# Fitting a nanobody to a charged helical surface

A surface that mixes acids and bases poses an awkward chemical problem: a side chain placed to pair with one charge may sit beside another that repels it. The target here, an HNH domain-containing protein from a marine sediment metagenome, presents such a surface, with a few nonpolar side chains exposed among the charges. The binder is a nanobody (VHH). Nothing here has been assayed; the structures and all effects on binding are a model's predictions.

Target sequence: MKIKIDPLDKLVAKYIKLRDKWCQRCSGTSGLQTAHFHSRRKRSVRYDEDNLCLLCFGCHSYLDGNPLEKVEFFKQRLGDRFDFLVARANRPAKPDKSAIALYLKERIKEME

Starting nanobody: EVQLVESGGGLVQAGGSLRLSCVASGIILRESTNAWYRQPPGNERDWVATIRSDGTYYADSVKGRFTVSRDNAKNTLYLQMNSLEPEDTATYYCWDRSSHIWGQGTLVTVSS

Predicted starting complex, target first:
């Protein structure tokens, strides 16, 4: 299993930084990281914008160490989209990297 | 088995309108993100429009002219294309993020 950061991981991280701007749990602006709800091993949602949010190091580490709170955090954040994300994560699918990249590049261009 | 079948393409005069349809089977479109892409003759595929549970998004080249929508009862994605220009000539493809499956495409030709 490959866990290395690839170019599309970097592109989606750039998109998430522009979308979220600061830590989505505490509103802090230091040490910001792109946090995944489902790990990169869930390939069908690896690049899924609902699977990701911006968190500071402290909040990211805290939620990773507290699985029930992580679930509640993402449920509250996503609303109705949470169950749809879980369904997508459970579907075995190979991500279409070119389709995702075309979408993200246009969205990033609009936000810059 | 996931299938996406596009229809509604054809020849249309500049300034005219067309509505494309994409009927899905084997997935529930509402539970996912769905999109339209297009491939102009001799060129690479481009992103056109995306519908998510939180809204609709468009490439700059089609904003104000195209509308993506979804009929959840019919499990069908639509693209309403107005004020068509010759530069809109392309094969239009339906794509679903949860399955990463493409339709076969429907050709739109816009004559001057």
């Amino acid at each position: 299993m490959k866990i290395k950061i690839d170019p599309l991981d970097k592109l989606v991280a750039k998109y998430i930084k522009l979308r979220d701007k600061w830590c989505q749990r505490c509103s802090g602006t230091s040490g910001l990281q792109t946090a995944h709800f489902h790990s990169r091993r869930k390939r069908s949602v690896r690049y899924d914008e609902d699977n990701l949010c911006l968190l500071c190091f402290g909040c990211h580490s805290y939620l990773d160490g507290n699985p029930l709170e992580k679930v509640e955090f993402f449920k509250q954040r996503l609303g109705d989209r949470f169950d749809f994300l879980v369904a997508r994560a459970n579907r075995p699918a190979k991500p279409d990297k070119s389709a995702i990249a075309l979408y993200l590049k246009e969205r990033i261009k609009e936000m810059e | 088995e996931v299938q996406l079948v596009e229809s509604g393409g054809g020849l249309v005069q500049a300034g005219g309108s067309l509505r494309l349809s994409c009927v899905a089977s084997g997935i529930i479109l509402r539970e996912s993100t769905n999109a339209w892409y297009r491939q102009p003759p001799g060129n690479e595929r481009d992103w056109v429009a995306t519908i998510r549970s939180d809204g609709t998004y468009y490439a700059d080249s089609v904003k104000g002219r195209f509308t993506v929508s979804r009929d959840n009862a019919k499990n069908t994605l639509y693209l309403q294309m107005n004020s068509l220009e010759p530069e809109d000539t392309a094969t239009y493809y339906c794509w679903d993020r949860s399955s990463h499956i493409w339709g076969q495409g429907t050709l739109v030709t816009v004559s001057s």

Residues are numbered sequentially along each chain, not by an antibody scheme. At the start, the binder's Tyr37, Trp47, Thr50, Tyr57, Trp95 and Trp102 lie along a target helix bearing Ala99, Leu102, Tyr103 and Arg107. The binding loops, CDR1 to CDR3, also reach the target's acidic run from Asp48 to Asp50, a helix carrying Arg81, Phe84 and Arg88, and the loop leading to Asp96.

Each trial makes one or more mutations in the template, meaning the best binder so far, and is judged against it.

## CDR3 and the charged patches

Trial 1 makes S53G/R97Q, and predicted binding is much stronger. The binder's Arg97, in CDR3, forms salt bridges with target Asp48 and Glu49 but also lies near the positive target Arg88. Glutamine gives up both bridges, escapes the repulsion and hydrogen bonds to Asp48. In CDR2, Ser53 rests against target Arg81, whereas glycine makes no lasting contact, and elsewhere binder Ala59 meets target Glu106.

A neutral amide may suit these mixed charges better than arginine does, although the share due to each mutation cannot be separated. The double mutant becomes the template.

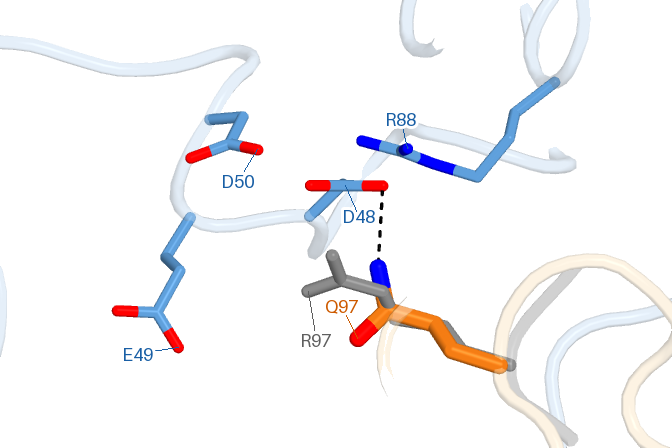
R97Q is shown with the old side chain in gray, the new one in orange, and target Asp48, Glu49, Asp50 and Arg88 in blue. Here and below, any dashes link polar atoms that lie close in one sampled model; the discussion ignores those that don't recur across predictions.

In trial 2, H100N is predicted to be helpful. His100 of CDR3 lies against target Lys94 and Pro95 and hydrogen bonds to the backbone of target Asp96. Asparagine bonds instead to the backbone of Lys94 and leans on Asp96, which suggests that a small amide fits this loop better than a ring. Elsewhere, binder Arg52 loses both a salt bridge to target Asp50 and an unfavorable approach to target Arg81, and the binder's Ala59 contact fades. H100N joins the template.

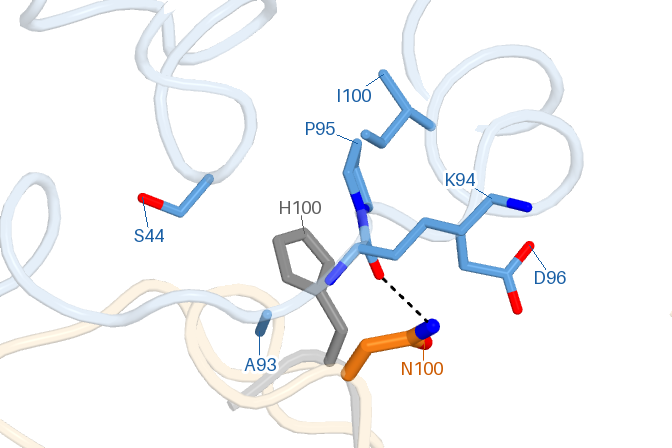
H100N is shown beside the target loop from Ala93 to Asp96.

## CDR1 and the neighboring helix and loop contacts

Trial 3, E31Q, leaves predicted binding about the same. In the template, Glu31 of CDR1 touches target Phe84, hydrogen bonds through its backbone to target Arg88, and forms a salt bridge with target Arg91. Glutamine keeps all but the bridge. That ion pair apparently adds little, as is common where water competes for both charges. The template keeps Glu31.

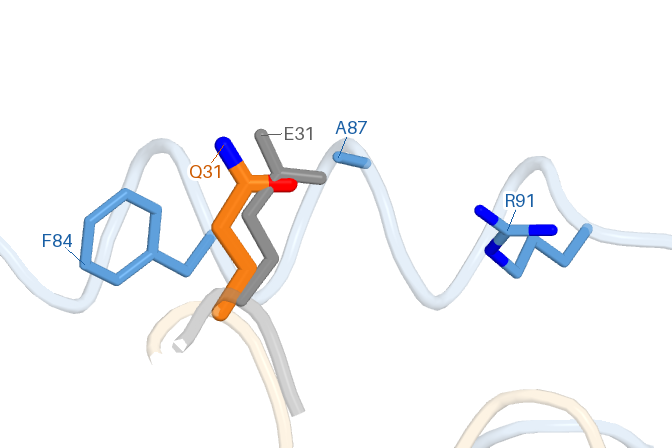
E31Q is shown with target Phe84, Ala87 and Arg91.

Trial 4 combines R30G/T50F and is predicted to be very damaging. Glycine removes the faint contact between Arg30 of CDR1 and target Phe84. In CDR2, Thr50 sits against target Tyr103, and phenylalanine reaches target Leu102 as well. New contacts appear from binder Ser32, Thr33 and Arg52, but the framework's Trp47 loses its hold on target Leu102, Tyr103 and Arg107. The new ring probably crowds the tryptophan off the helix, though a cost from the flexible glycine cannot be excluded. Neither mutation is kept.

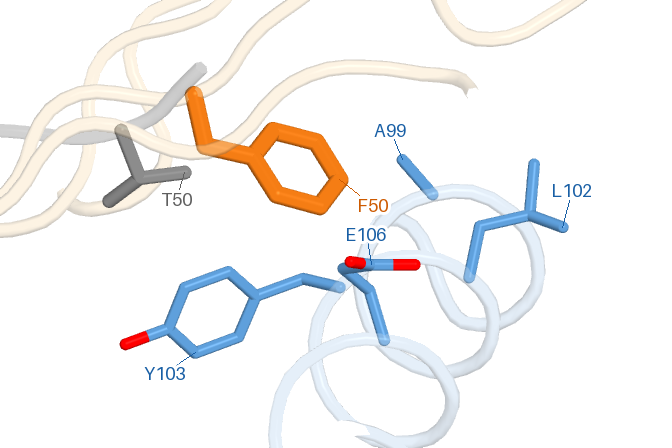
T50F is shown against target Ala99, Leu102, Tyr103 and Glu106.

With E31I/N100Y, in trial 5, predicted binding is weaker. Isoleucine preserves the contacts with target Phe84 and Arg88 and drops the bridge to Arg91, much as glutamine does. Tyrosine spreads over target Ala93 to Asp96 and Ile100, trading the hydrogen bond to the target's Lys94 backbone for one to its Ser44 backbone. Binder Arg52 also comes near the like charge of target Arg107. Replacing Asn100 is the likelier cause, although it is not tested alone; a broader contact need not be a better one. The template stands.

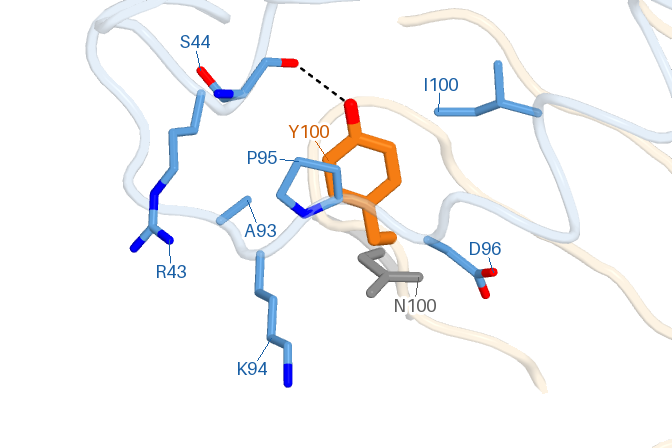
N100Y is shown with target Ser44, Ile100 and the loop from Ala93 to Asp96.

Trial 6 introduces S32D, which is predicted to be tolerated, without gain. Ser32 of CDR1 only grazes target Arg88. Aspartate forms salt bridges with target Arg88 and Arg91, while the binder's own Asp96 pairs with Arg91 and its Trp95 reaches target Ile100. However, the new carboxylate lies near target Asp48. That repulsion and the cost of shedding water may cancel the gains, and serine stays.

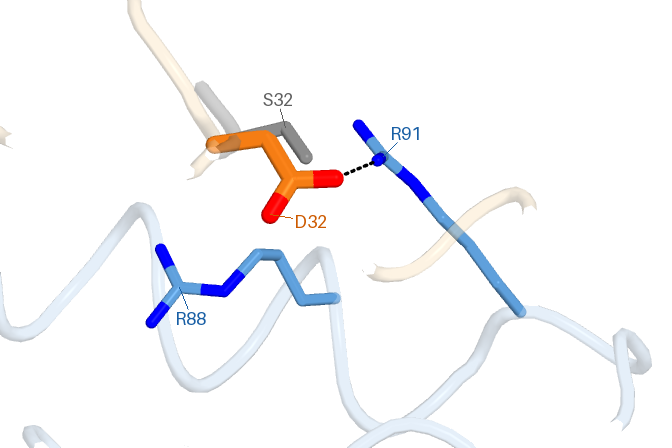
S32D is shown with target Arg88 and Arg91.

## The rim around target Glu106 and Phe84

A59T, in trial 7, is predicted to make no real difference. Ala59 of CDR2 scarcely reaches target Glu106, and threonine supplies a hydroxyl that hydrogen bonds to it. Binder Trp47 meanwhile loses contact with target Arg107, so one small interaction may simply replace another. The mutation is not carried forward.

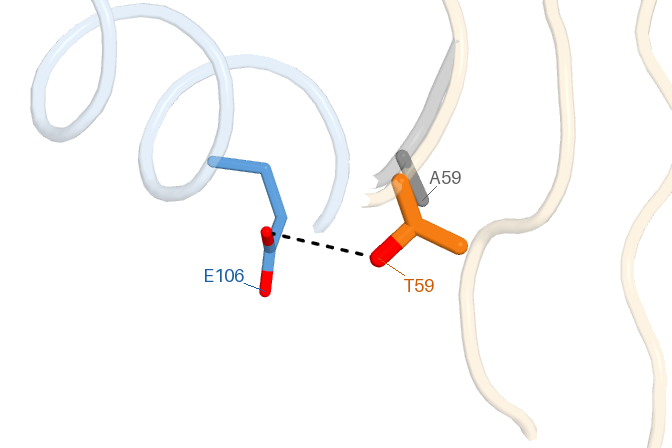
A59T is shown next to target Glu106.

Trial 8 reverses a charge with R30E, and predicted binding holds level. Glutamate lies against target Phe84, which the binder's arginine only brushes. Neither forms a salt bridge with the target, which may explain why the sign of the charge matters so little. Arg30 remains.

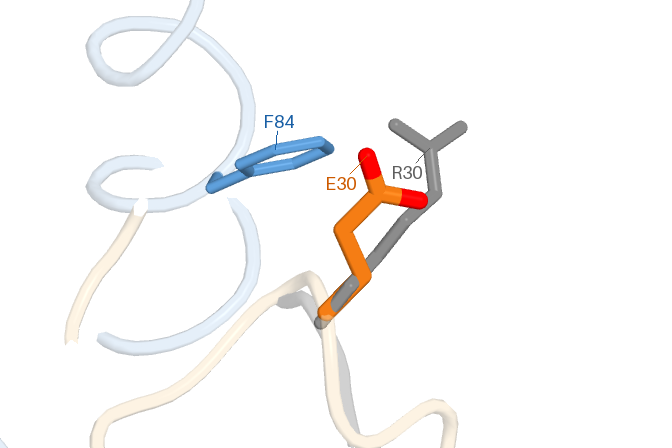
R30E is shown next to target Phe84.

In trial 9, E31H is predicted to be harmless but no improvement. Histidine loses the bridge to target Arg91 while keeping the contact with target Phe84 and the hydrogen bond to target Arg88. Because that bond comes from the binder's main chain, it can survive quite different side chains. The template is unchanged.

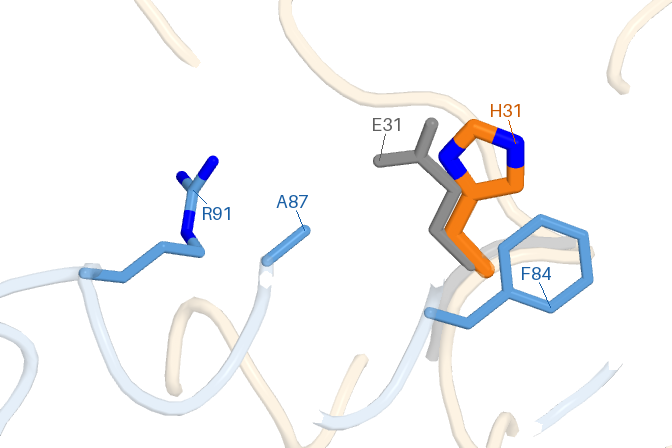
E31H is shown with target Phe84, Ala87 and Arg91.

Trial 10, R30K, has little effect on predicted binding. Lysine keeps the positive charge and settles against target Phe84 more fully than arginine does. As with glutamate, the added contact seems to be worth little, and it is not adopted.

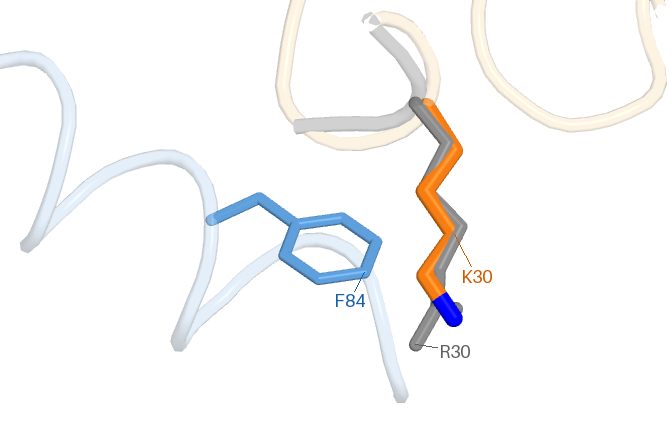
R30K is shown beside target Phe84.

## CDR2 and the aromatic contacts

Trial 11 makes T50P, and predicted binding is far weaker. Thr50 normally meets target Tyr103, but the proline variant cannot be placed on the target reliably, so its contacts are unknown. Proline lacks a backbone NH and restricts the chain, and it may distort the strand that presents CDR2. Threonine is retained.

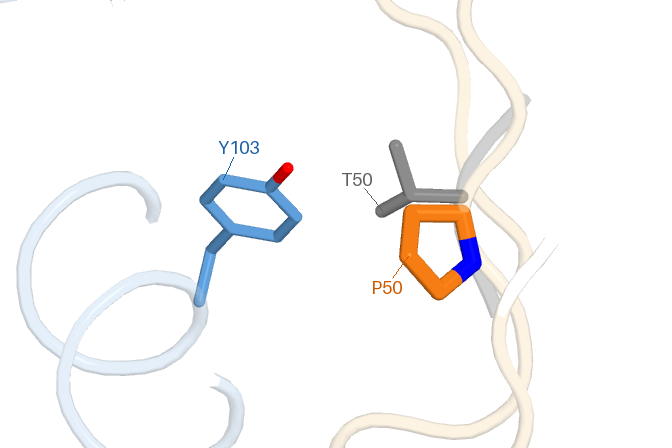
T50P is shown with target Tyr103.

Y57F, in trial 12, is predicted to be neutral. Either ring at this CDR2 position lies against target Arg107. The contact therefore seems to depend on the aromatic surface, with little help from the hydroxyl. The template keeps tyrosine.

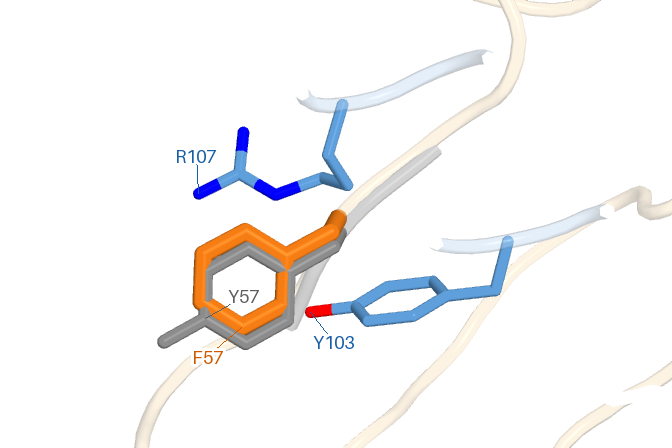
Y57F is shown with target Tyr103 and Arg107.

Trial 13 pairs E31Y/W95F and is predicted to be very harmful. Tyrosine, like the other replacements for Glu31, keeps target Phe84 and Arg88 and loses Arg91. In CDR3, phenylalanine touches the same target residues as Trp95, namely Asp96 and Ala99. Farther off, binder Arg52 trades its hydrogen bond to target Tyr103 for a bridge to target Asp50, binder Asp60 nears the like charge of target Glu106, and binder Gln97 meets target Ile100.

These shifts do not clearly explain so large a loss. Given the tolerance of position 31, the smaller ring at 95 is the main suspect, but the pairing leaves this unproven. Both mutations are dropped.

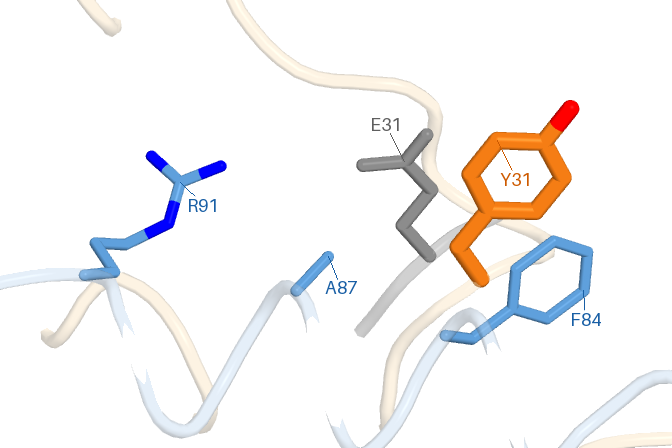
E31Y is shown with target Phe84, Ala87 and Arg91.

After R30M/G53D, in trial 14, predicted binding is essentially unchanged. Methionine rests on target Phe84, and aspartate reaches target Arg81 and Phe84, where Gly53 only skims Arg81. Binder Arg52 again exchanges its bond to target Tyr103 for a bridge to Asp50, this time approaching the positive Arg81. The gains and losses may balance, or all may be small. The template stays as it is.

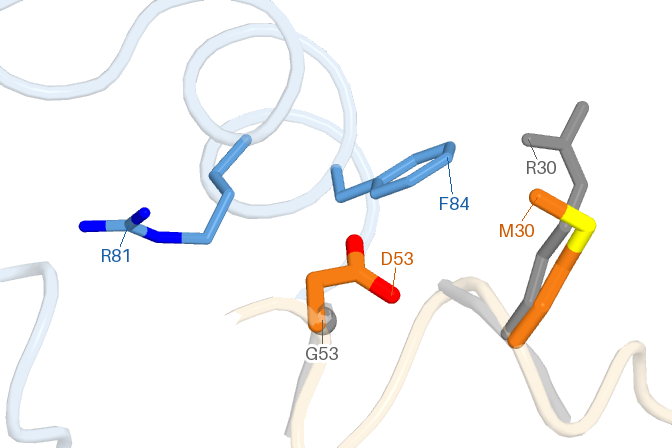
G53D and R30M are shown with target Arg81 and Phe84.

Trial 15, A59K, is predicted to be tolerated, with no advantage. Lysine turns alanine's marginal contact with target Glu106 into a salt bridge, while binder Trp47 loses target Arg107. Threonine makes a similar exchange, so engaging Glu106 from here appears to bring no net benefit. Alanine stays.

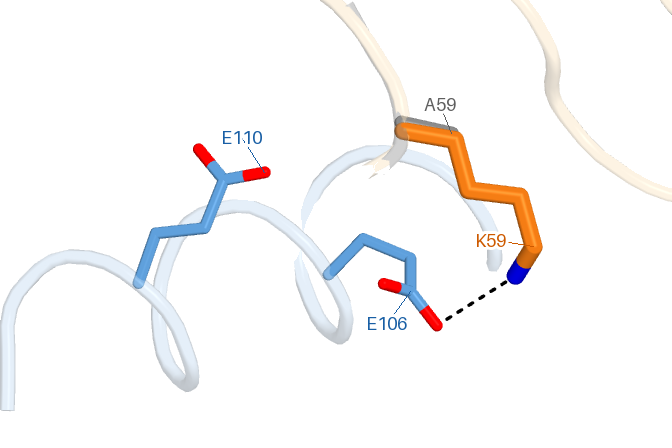
A59K is shown with target Glu106 and Glu110.

## Around target Arg88, Arg91 and the adjoining loop

In trial 16, S98E is predicted to be severely damaging. Ser98 of CDR3 sits against target Arg88 and hydrogen bonds to target Arg91. Glutamate keeps the first contact, loses the hydrogen bond and brings its charge near target Asp48. Binder Arg52 gains a bridge to target Asp50, which does not rescue the design.

An acid beside two arginines looks attractive, yet this one forms a salt bridge with neither. Unlike the aspartate of S32D, it seems to pay for approaching Asp48 with no local compensation. Ser98 is kept.

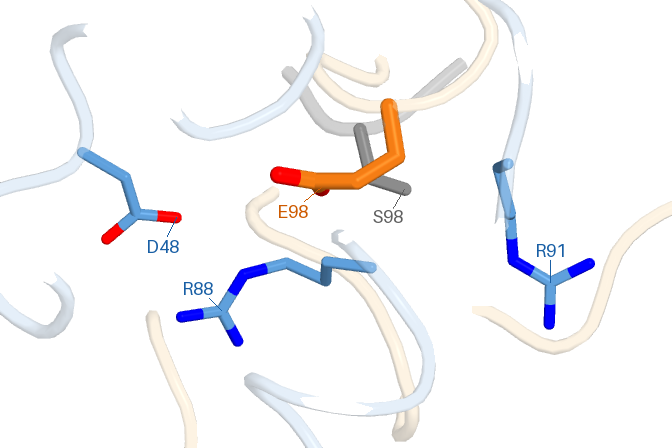
S98E is shown among target Asp48, Arg88 and Arg91.

Trial 17 makes E31R/R52T, and predicted binding hardly moves. Arginine at 31 retains the contacts with target Phe84 and Arg88, without the bridge to Arg91. Threonine gives up Arg52's salt bridge to target Glu49 and its hydrogen bond to target Tyr103, leaving only a slight touch on that ring. Unless the two mutations offset each other, these polar interactions contribute little. Neither is carried forward.

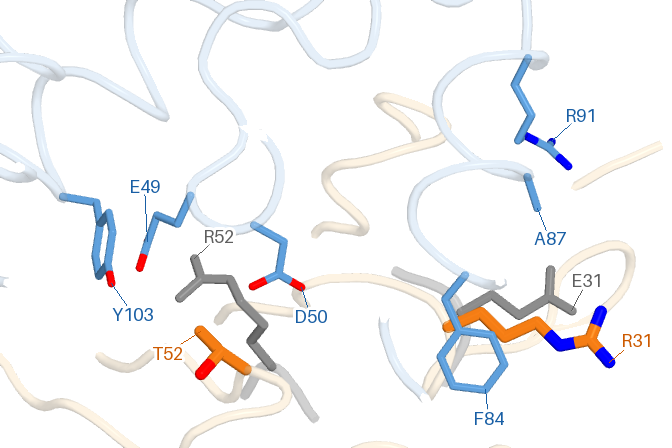
E31R and R52T are shown with target Glu49, Asp50, Phe84, Arg91 and Tyr103.

S32G/S99P, in trial 18, is predicted to be harmless, though not helpful. Glycine, like Ser32, stays at the fringe of target Arg88. In CDR3, Ser99 grazes target Ala93, whereas proline lies against target Arg91, and binder Gln97 gains contact with target Ile100. This loop position apparently accommodates a proline, in contrast to position 50. The template is retained.

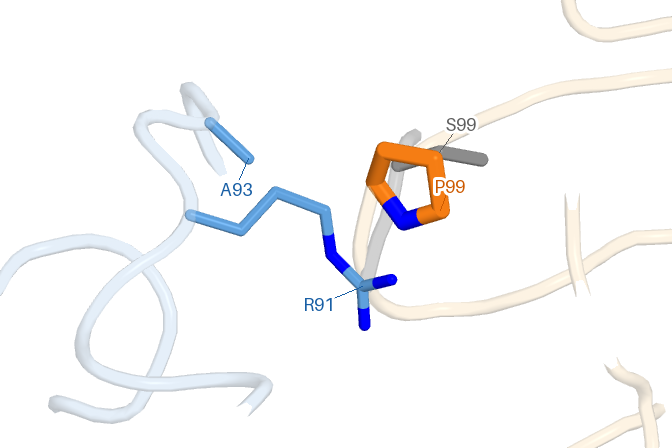
S99P is shown with target Arg91 and Ala93.

Trial 19 combines G53E/N100Y, and predicted binding is much weaker. In the template, Gly53 lies just within reach of target Arg81 and Asn100 bonds to the backbone of target Lys94. The variant has no dependable placement, so contacts cannot explain the loss. Both designs containing N100Y fare poorly, which points toward the tyrosine, though glutamate at 53 may add to the harm. Neither mutation is kept.

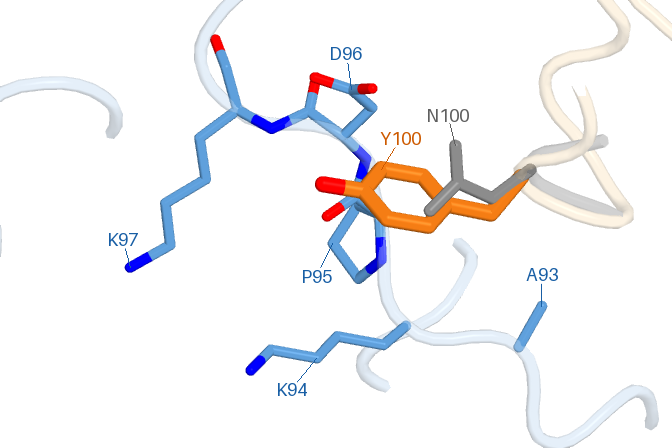
N100Y is shown with the variant laid onto the earlier design's pose, beside target Ala93 to Lys97.

## The whole interface

The best design is S53G/R97Q/H100N, the template since trial 2. Its interface is modelled with confidence, and its predicted binding is much stronger than that of the starting nanobody.

Final nanobody: EVQLVESGGGLVQAGGSLRLSCVASGIILRESTNAWYRQPPGNERDWVATIRGDGTYYADSVKGRFTVSRDNAKNTLYLQMNSLEPEDTATYYCWDQSSNIWGQGTLVTVSS

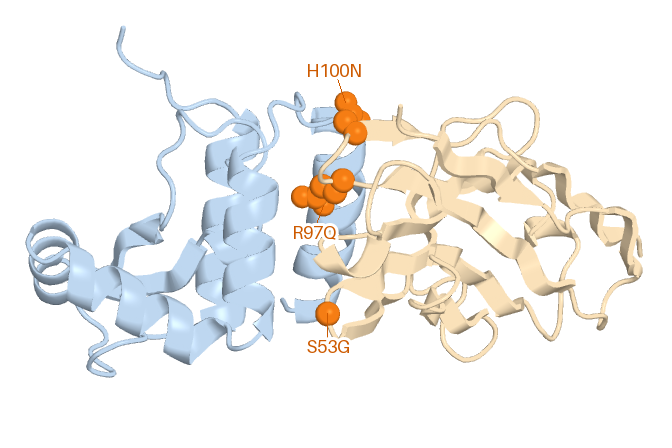
The final complex is shown with the target in pale blue, the binder in pale orange, and the side chains that differ from the start as orange spheres.

The predictions favor a binder that covers the target's helix from Ala99 to Arg107 with aromatic side chains: Tyr37, Trp47, Trp95 and Trp102, plus tyrosine or phenylalanine at 57. The case for Tyr37, Trp47 and Trp102 rests on modelled contacts, since they are never mutated. Beside them, position 50 is best left as a compact threonine. Proline there is disfavored, and paired mutations argue against phenylalanine at either 50 or 95.

In CDR3, the predictions favor neutral side chains that make hydrogen bonds: Gln97 to target Asp48, Ser98 to target Arg91, and Asn100 to the backbone of target Lys94. The benefit of Gln97 is seen only together with Gly53. Glutamate at 98 is to be avoided, and probably tyrosine at 100.

Binder positions 30, 31, 32 and 59 accept varied side chains without predicted gain, even when a new salt bridge forms. On this mixed surface, the predictions favor preserving the aromatic contacts and placing uncharged polar groups where the target's acids and bases meet.